Mutating a minibinder against a methionine synthase activation domain

The starting design was a helical minibinder of 73 residues, and its target was the methionine synthase activation domain from Bacillota. All structures and effects on binding were computed with a model, not measured.

Target sequence: MIKETALKYLGHTGQNITEDMERLLDECVKEVRQVSQPKVISKRFDLSAEPLKIKDLDLCLPGEQLKDAFAQCTHCLLLGATLGITLERKIKYYGKINMTKAAVMDAVSSAYLEEYCDEYEEGLGYPNRTFRLCPGYGDIPLSFNREIARALDIGKRLGITLTPDNLMIPQKSMLGLIGIGAPKRKKQCGQCVMREDCPFRKRGQRCY

Starting binder sequence: MTEQQEIALRFAYRFARGDAEEALEMLREAAETAEELGDEKYEEARELYDFLKDNFGDDPEALHEFFRRRAGV

Co-folded model of the target and the binder:
Amino acid sequence: MIKETALKYLGHTGQNITEDMERLLDECVKEVRQVSQPKVISKRFDLSAEPLKIKDLDLCLPGEQLKDAFAQCTHCLLLGATLGITLERKIKYYGKINMTKAAVMDAVSSAYLEEYCDEYEEGLGYPNRTFRLCPGYGDIPLSFNREIARALDIGKRLGITLTPDNLMIPQKSMLGLIGIGAPKRKKQCGQCVMREDCPFRKRGQRCY
Amino acid sequence: MTEQQEIALRFAYRFARGDAEEALEMLREAAETAEELGDEKYEEARELYDFLKDNFGDDPEALHEFFRRRAGV
Repeated sequence: MIKETALKYLGHTGQNITEDMERLLDECVKEVRQVSQPKVISKRFDLSAEPLKIKDLDLCLPGEQLKDAFAQCTHCLLLGATLGITLERKIKYYGKINMTKAAVMDAVSSAYLEEYCDEYEEGLGYPNRTFRLCPGYGDIPLSFNREIARALDIGKRLGITLTPDNLMIPQKSMLGLIGIGAPKRKKQCGQCVMREDCPFRKRGQRCY
Repeated sequence: MTEQQEIALRFAYRFARGDAEEALEMLREAAETAEELGDEKYEEARELYDFLKDNFGDDPEALHEFFRRRAGV
């Protein structure tokens, strides 16, 4: 739920929140949905192993995290999404006049972007897929954003630009990878015999 | 620090993407704007900015470390 995810982003650890904060969260959810100009695109590519790479781009995938997560995958999706610059400008405006609301808007925006991407991915219809993996998390270098940006033409298609430090503008944007496994023969959850009660499954997340 | 000051500090550092000098500038601008608007929270915002400026304003590394410790979890 967007509100629960936003509270985590705000550093909430399970303590009760005030009625004023609950009201502010509700207002911010509504405003973020109204102000956002969400866009999402993806493109599917064939993978080859050893080295792990996207064949048509001759692009090696970096790091142990991708190597492990994509070990049984035949394809890779590259994805890009943004909530647009208008939302970012509004958060910056609130940062000047009401920094508490800015913080809540910021957290809700991150939660909304994640929800938007999750719903898009579900709609693509790949039941045997990894979770979305993003440059800058784990051992995937932030510089890999440039390879995804080139592959998807994100400037033209999404209005996303990269700083010299490989950070996205607008900030509420995502570039990521999803591994696509072979249908029907997937054994990863079955090999993890402990995990019918897996926290990732219960939250709508996958181990990979 | 008050809860509102903690929220402000964490937001500024996150929105500035870890640039402590930019985060400090954001806090300065928020305090000035609150004063201009007659916001009741002006004093809390000004106190936070003054504290950071007085203790870390001439030492970018110390400023960054203070933000990192409190905003980084």

The binder's first helix lay against a largely helical patch of the target. Binder Phe11 sat among target Ile91, Gly95, Met99, Ala102, Ala103 and Asp106, with binder Phe15 a turn further along. On the same helix, Gln4 hydrogen-bonded to target Thr100, Ala8 touched target Met99, and Arg14 paired with target Asp106. From the following loop, binder Arg17 reached target Leu167, Met168 and Gln171. The binder's second helix brought Leu27, Thr33 and Leu37 against the target stretch from Lys96 to Met99.

The first candidate was R17K. Binder Arg17 had rested on target Leu167 and Gln171 and hydrogen-bonded to the backbone of target Met168. Predicted binding, given R17K, dropped sharply from that of the starting design. The model could not place the mutant reliably, so there were no new contacts to read. Lysine kept the positive charge, which suggested that arginine's reach and its flat, hydrogen-bonding guanidinium group mattered beyond charge alone.

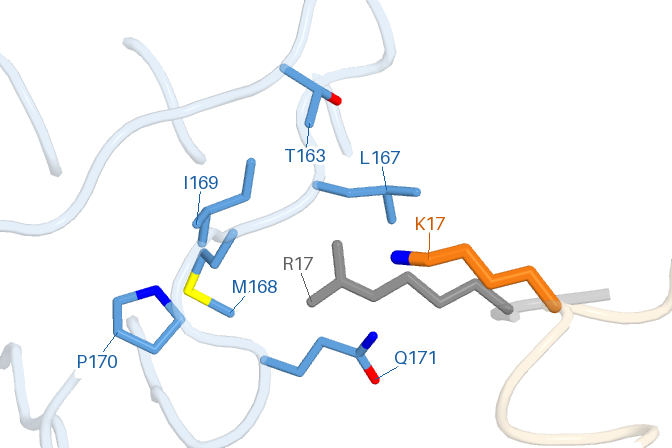
R17K near target Leu167, Met168 and Gln171, with the old side chain in gray, the new one in orange and target residues in blue. Throughout, dashed lines are the polar contacts of just the one model drawn; the text counts only contacts that most of the models share.

L27K replaced a leucine on the binder's second helix that had leaned on target Met99. Our calculations indicated that it strongly disfavored complex formation, and no dependable bound arrangement emerged. A charged amine was probably a poor substitute for a hydrocarbon beside methionine, and it may also have disturbed the binder's own helix packing.

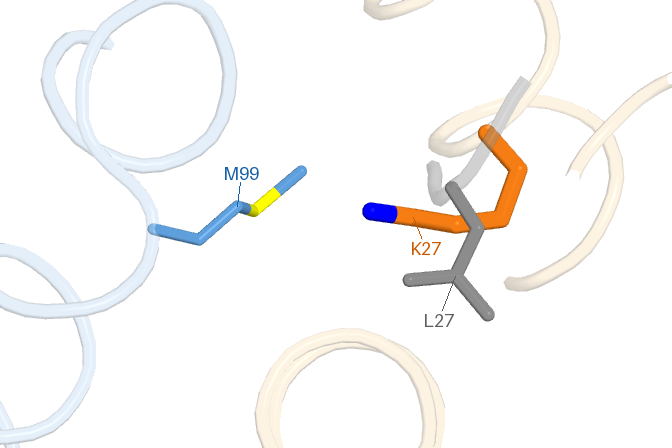
L27K beside target Met99.

R14V changed the binder arginine that lay against target Asp106 in a salt bridge, close to the like charge of target Lys172. Basically, the mutation pushed predicted binding far downward. The binder's position became uncertain. Valine is short and neutral, so losing the salt bridge probably outweighed any relief from repulsion, and its branching also suits helices poorly.

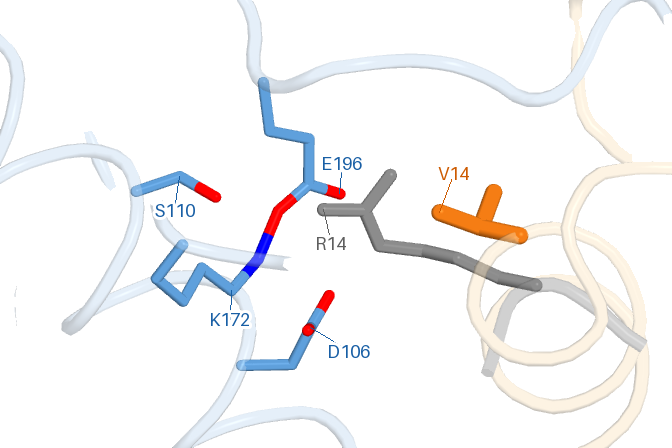
R14V with target Asp106, Ser110 and Lys172.

The next candidate combined A8V and E29Q. Binder Ala8 had touched target Met99, while Glu29, on the binder's second helix, had only grazed target Lys96. Against the best design so far, the pair was about equivalent in predicted binding and was not kept. Binder Val8 still met target Met99, and binder Gln29 had no lasting partner. The binder shifted, bringing its Met26 and Ala30 onto target Met99 and its Gln4 against target Thr100. Meanwhile its Phe11 left target Gly95, and its Arg14 drew back from target Lys172 and from close packing with target Asp106. Gains and losses may have cancelled.

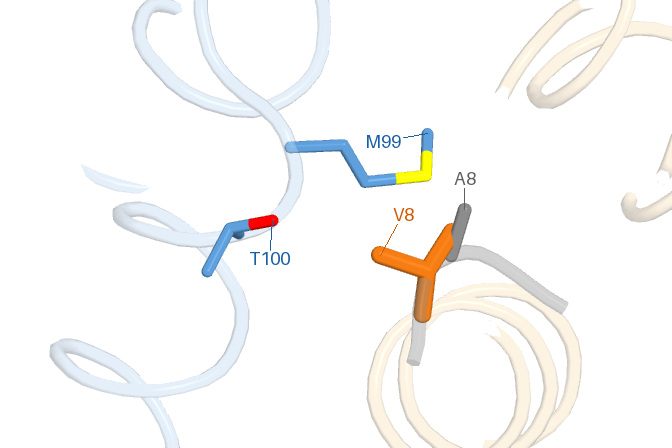
A8V with target Met99 and Thr100.

R17V put a small branched residue in the binder's loop, where arginine had reached target Leu167, Met168 and Gln171. Once it was in the sequence, expected affinity was much lower. The model settled on no clear complex. A valine side chain cannot donate a hydrogen bond and was probably too short to reach the target strand.

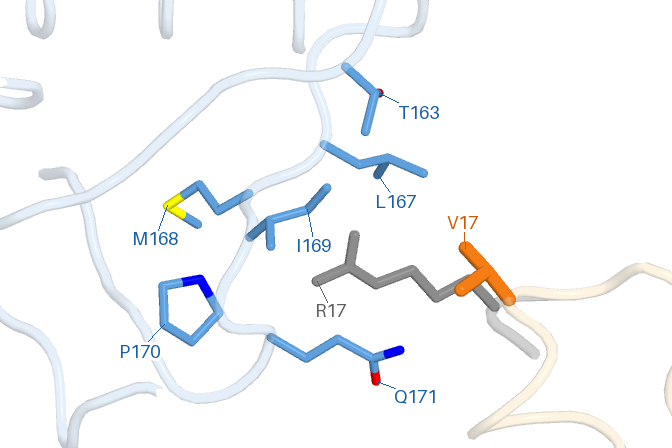
R17V with target Leu167, Met168 and Gln171.

R14E and R17T came together, replacing the binder arginines that had bonded to target Asp106 and to the backbone of target Met168. Modelled binding, given both mutations, fell steeply, and no placement could be trusted. Glutamate would set a negative charge beside the target aspartate, and threonine lacks arginine's length. Either could have been responsible, and this candidate did not separate them.

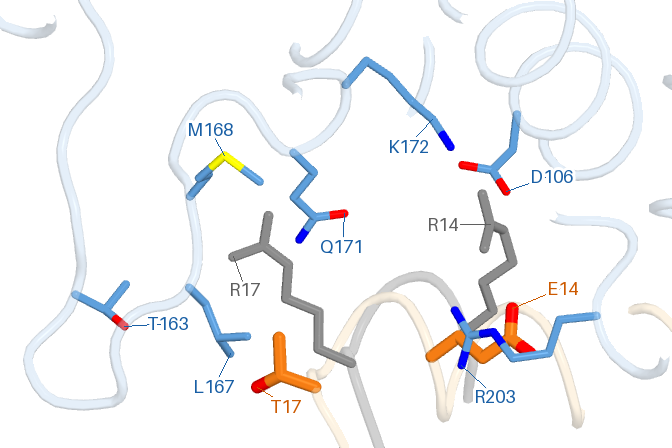
R14E and R17T with target Asp106, Leu167, Met168, Gln171 and Lys172.

F15I altered the binder ring that had lain across target Ile91, Lys92 and Gln171. The calculations indicated that it disfavored complex formation. Binder Ile15 kept the hydrogen bond from its backbone to target Gln171 but lost the side-chain packing, and binder Arg14 no longer pressed against target Asp106. New hydrogen bonds, from binder Glu3 to target His12 and from binder Thr33 to the backbone of target Lys96, did not compensate. The site seemed to need the ring's breadth as well as its hydrophobicity.

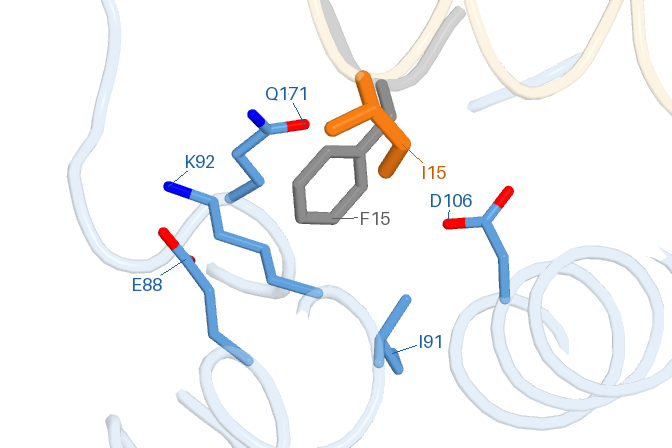
F15I with target Ile91, Lys92 and Gln171.

A8F placed a large ring where the binder's alanine had touched target Met99. In effect, it moved predicted binding neither way, and the starting design stayed. Binder Phe8 covered target Met99 and Thr100, and a shift brought binder Ala30 onto that methionine too. Binder Arg14, however, gave up its packing and salt bridge with target Asp106 and hydrogen-bonded to the backbone of target Tyr9. The added contacts apparently only offset what was lost.

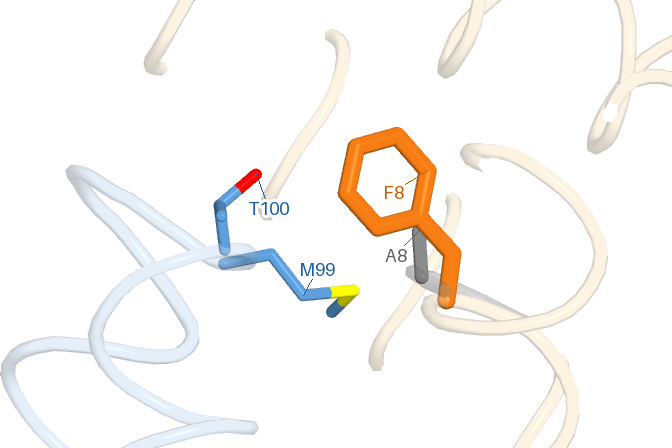
A8F with target Met99 and Thr100.

Another candidate paired R10F with F15L on the first helix. Binder Arg10 had just brushed target Leu10, while binder Phe15 had covered target Ile91, Lys92 and Gln171. Compared with the best design so far, computed binding was far weaker, with no well-defined complex. Losing the ring at position 15 was a plausible cause, given F15I, but the share due to R10F remained unknown.

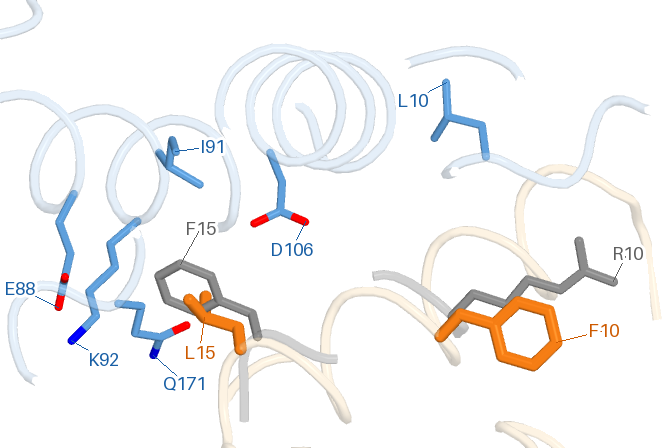
F15L and R10F with target Leu10, Ile91, Lys92 and Gln171.

R17I exchanged the binder's loop arginine, with its contacts to target Leu167, Met168 and Gln171, for a bulky hydrophobic residue. With isoleucine in the sequence, predicted affinity was far lower. The binder found no reliable seat. Hydrocarbon alone apparently could not replace a long side chain that bonded to the target backbone.

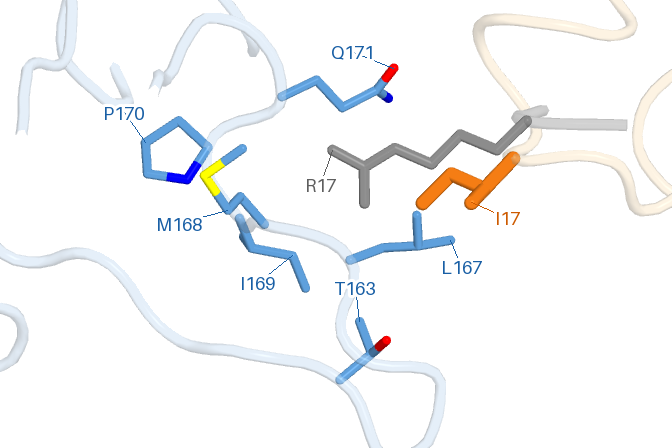
R17I with target Leu167, Met168 and Gln171.

F11Y added a hydroxyl to the binder ring enclosed by target Ile91, Gly95, Met99, Ala102, Ala103 and Asp106. Predicted binding to the target, given this mutation, dropped greatly. The complex was too uncertain for its contacts to be read. This snug, mostly nonpolar pocket probably had no room for the hydroxyl, or could not repay the cost of stripping water from it.

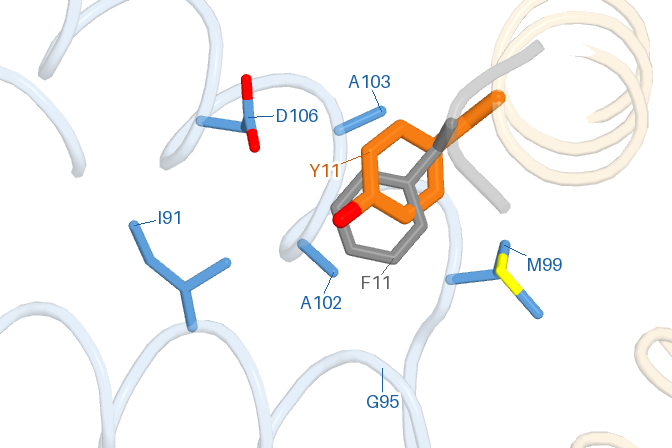
F11Y among target Ile91, Gly95, Met99, Ala102, Ala103 and Asp106.

F11Y then appeared with A30Q, at a second-helix alanine that had lightly touched target Gly95, Lys96 and Met99. Our calculations indicated that the pair heavily disfavored complex formation, again without a credible bound structure. F11Y alone had been enough for such a loss, so this showed only that the glutamine did not rescue it.

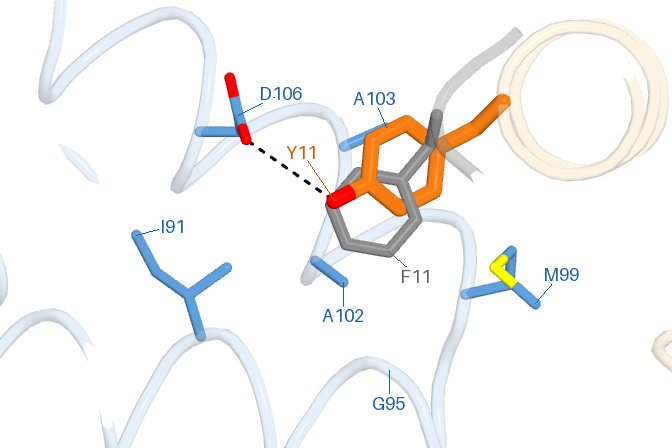
F11Y with target Ile91, Gly95, Met99 and Asp106.

I7M and L37R changed one residue on each of the first two helices. Binder Ile7 had only skimmed target Thr100 and Ala103, and binder Leu37 had rested on target Ile97. Basically, the pair pushed predicted binding upward, and both were carried forward in the new best design so far. Binder Met7 settled against target Leu10, Thr100 and Ala103, while binder Arg37 kept only a light touch on target Ile97. The binder shifted, so that its Phe15 gained target Glu88 and its Phe11 lost target Gly95. The longer, flexible methionine may have filled space that isoleucine could not, although neither mutation was tested alone.

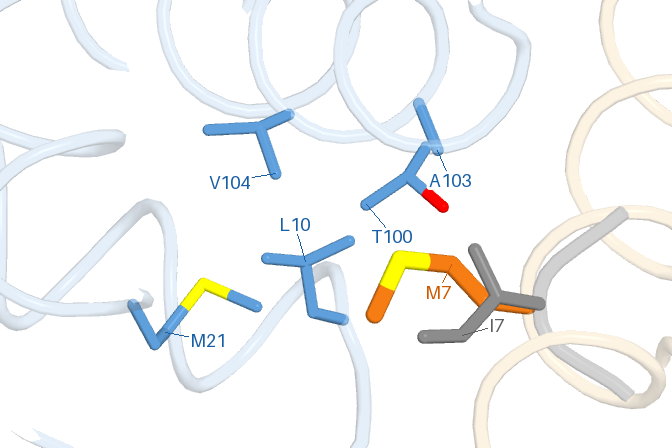
I7M with target Leu10, Met21, Thr100 and Ala103.

R14Y was made on this new background, where binder Arg14 lay against target Asp106 in a salt bridge, hydrogen-bonded to target Gln171 and sat near target Lys172. Against the best design so far, modelled binding was much weaker, and the binder's placement was unresolved. Tyrosine offered size and a hydroxyl but no positive charge, which again pointed to the value of pairing with the target aspartate.

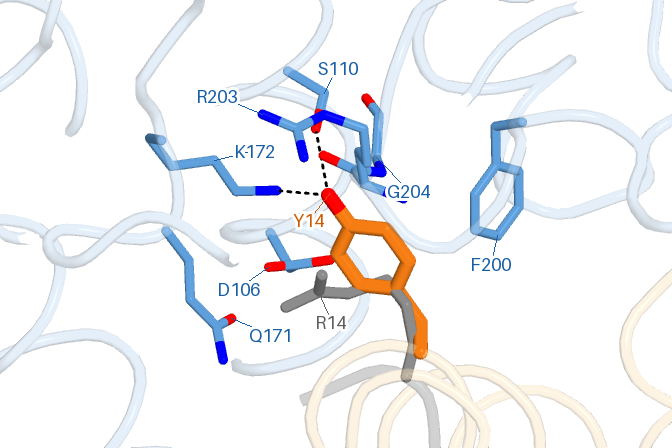
R14Y with target Asp106, Gln171 and Lys172.

F51Y added a hydroxyl to a ring on the binder's third helix that had made no consistent contact with the target. Once it was in the sequence, expected affinity was higher, and the mutation was kept alongside I7M and L37R. Binder Tyr51 had no regular target partner either, so the contacts did not explain the gain.

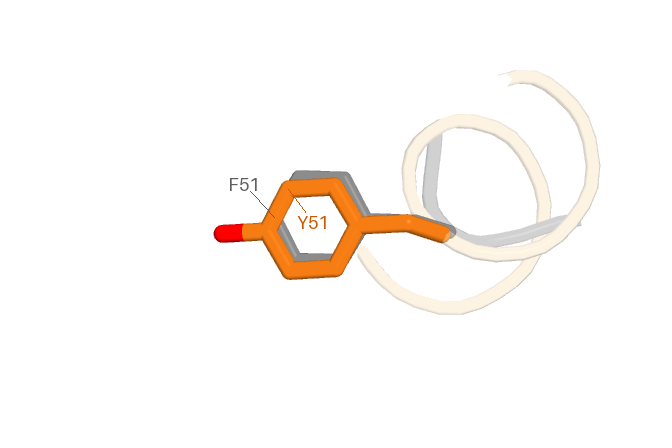
F51Y, with no target residue close enough to be drawn.

R17K was then combined with D39I, both in binder loops. Binder Arg17 still held target Leu167, Gln171 and the backbone of Met168, whereas binder Asp39 had no stable target contact. Predicted binding, given the pair, fell far below that of the best design so far. Binder Lys17 lay against target Leu167 and Gln171 but lacked the backbone hydrogen bond. Binder Ile39 reached target Ile97, and binder Met7 lost target Ala103. The missing hydrogen bond fitted the earlier losses at position 17, though an effect of D39I could not be excluded.

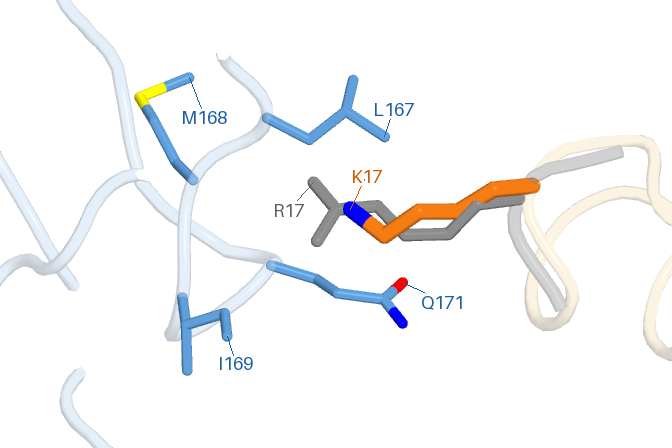
R17K with target Leu167, Met168, Ile169 and Gln171.

The best design overall carried I7M, L37R and F51Y. It was predicted to bind far better than the starting design, and its interface was modelled with confidence. In that structure, binder Met7 lay against target Met21 and Ala103, binder Phe11 again touched target Gly95, and binder Arg37 rested on target Ile97.

Final binder sequence: MTEQQEMALRFAYRFARGDAEEALEMLREAAETAEERGDEKYEEARELYDYLKDNFGDDPEALHEFFRRRAGV

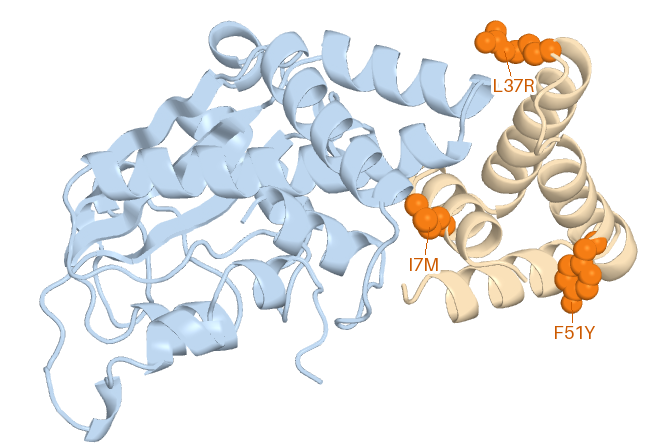
The whole final complex, with the target in pale blue, the binder in pale orange and the side chains that differ from the start as orange spheres.

For this target, the predictions favored a binder built around two phenylalanines and two arginines. Binder Phe11 filled the mostly nonpolar pocket around target Ile91, Met99 and Ala103, and binder Phe15 spread across target Glu88, Ile91, Lys92 and Gln171. Binder Arg14 supplied a positive partner for target Asp106, and binder Arg17 hydrogen-bonded to the backbone of target Met168. Around them, the favored design covered target Met99 with nonpolar residues at binder positions 8, 27 and 30. It also had binder Met7 and Arg37, supported only as a pair, and binder Tyr51, whose benefit was unexplained.

The predictions argued against a hydroxyl on the ring at binder position 11, an aliphatic residue at 15, a lysine at 27, and every replacement tried for Arg14 or Arg17, even lysine at 17. Extra bulk at position 8 was tolerated but brought no predicted gain.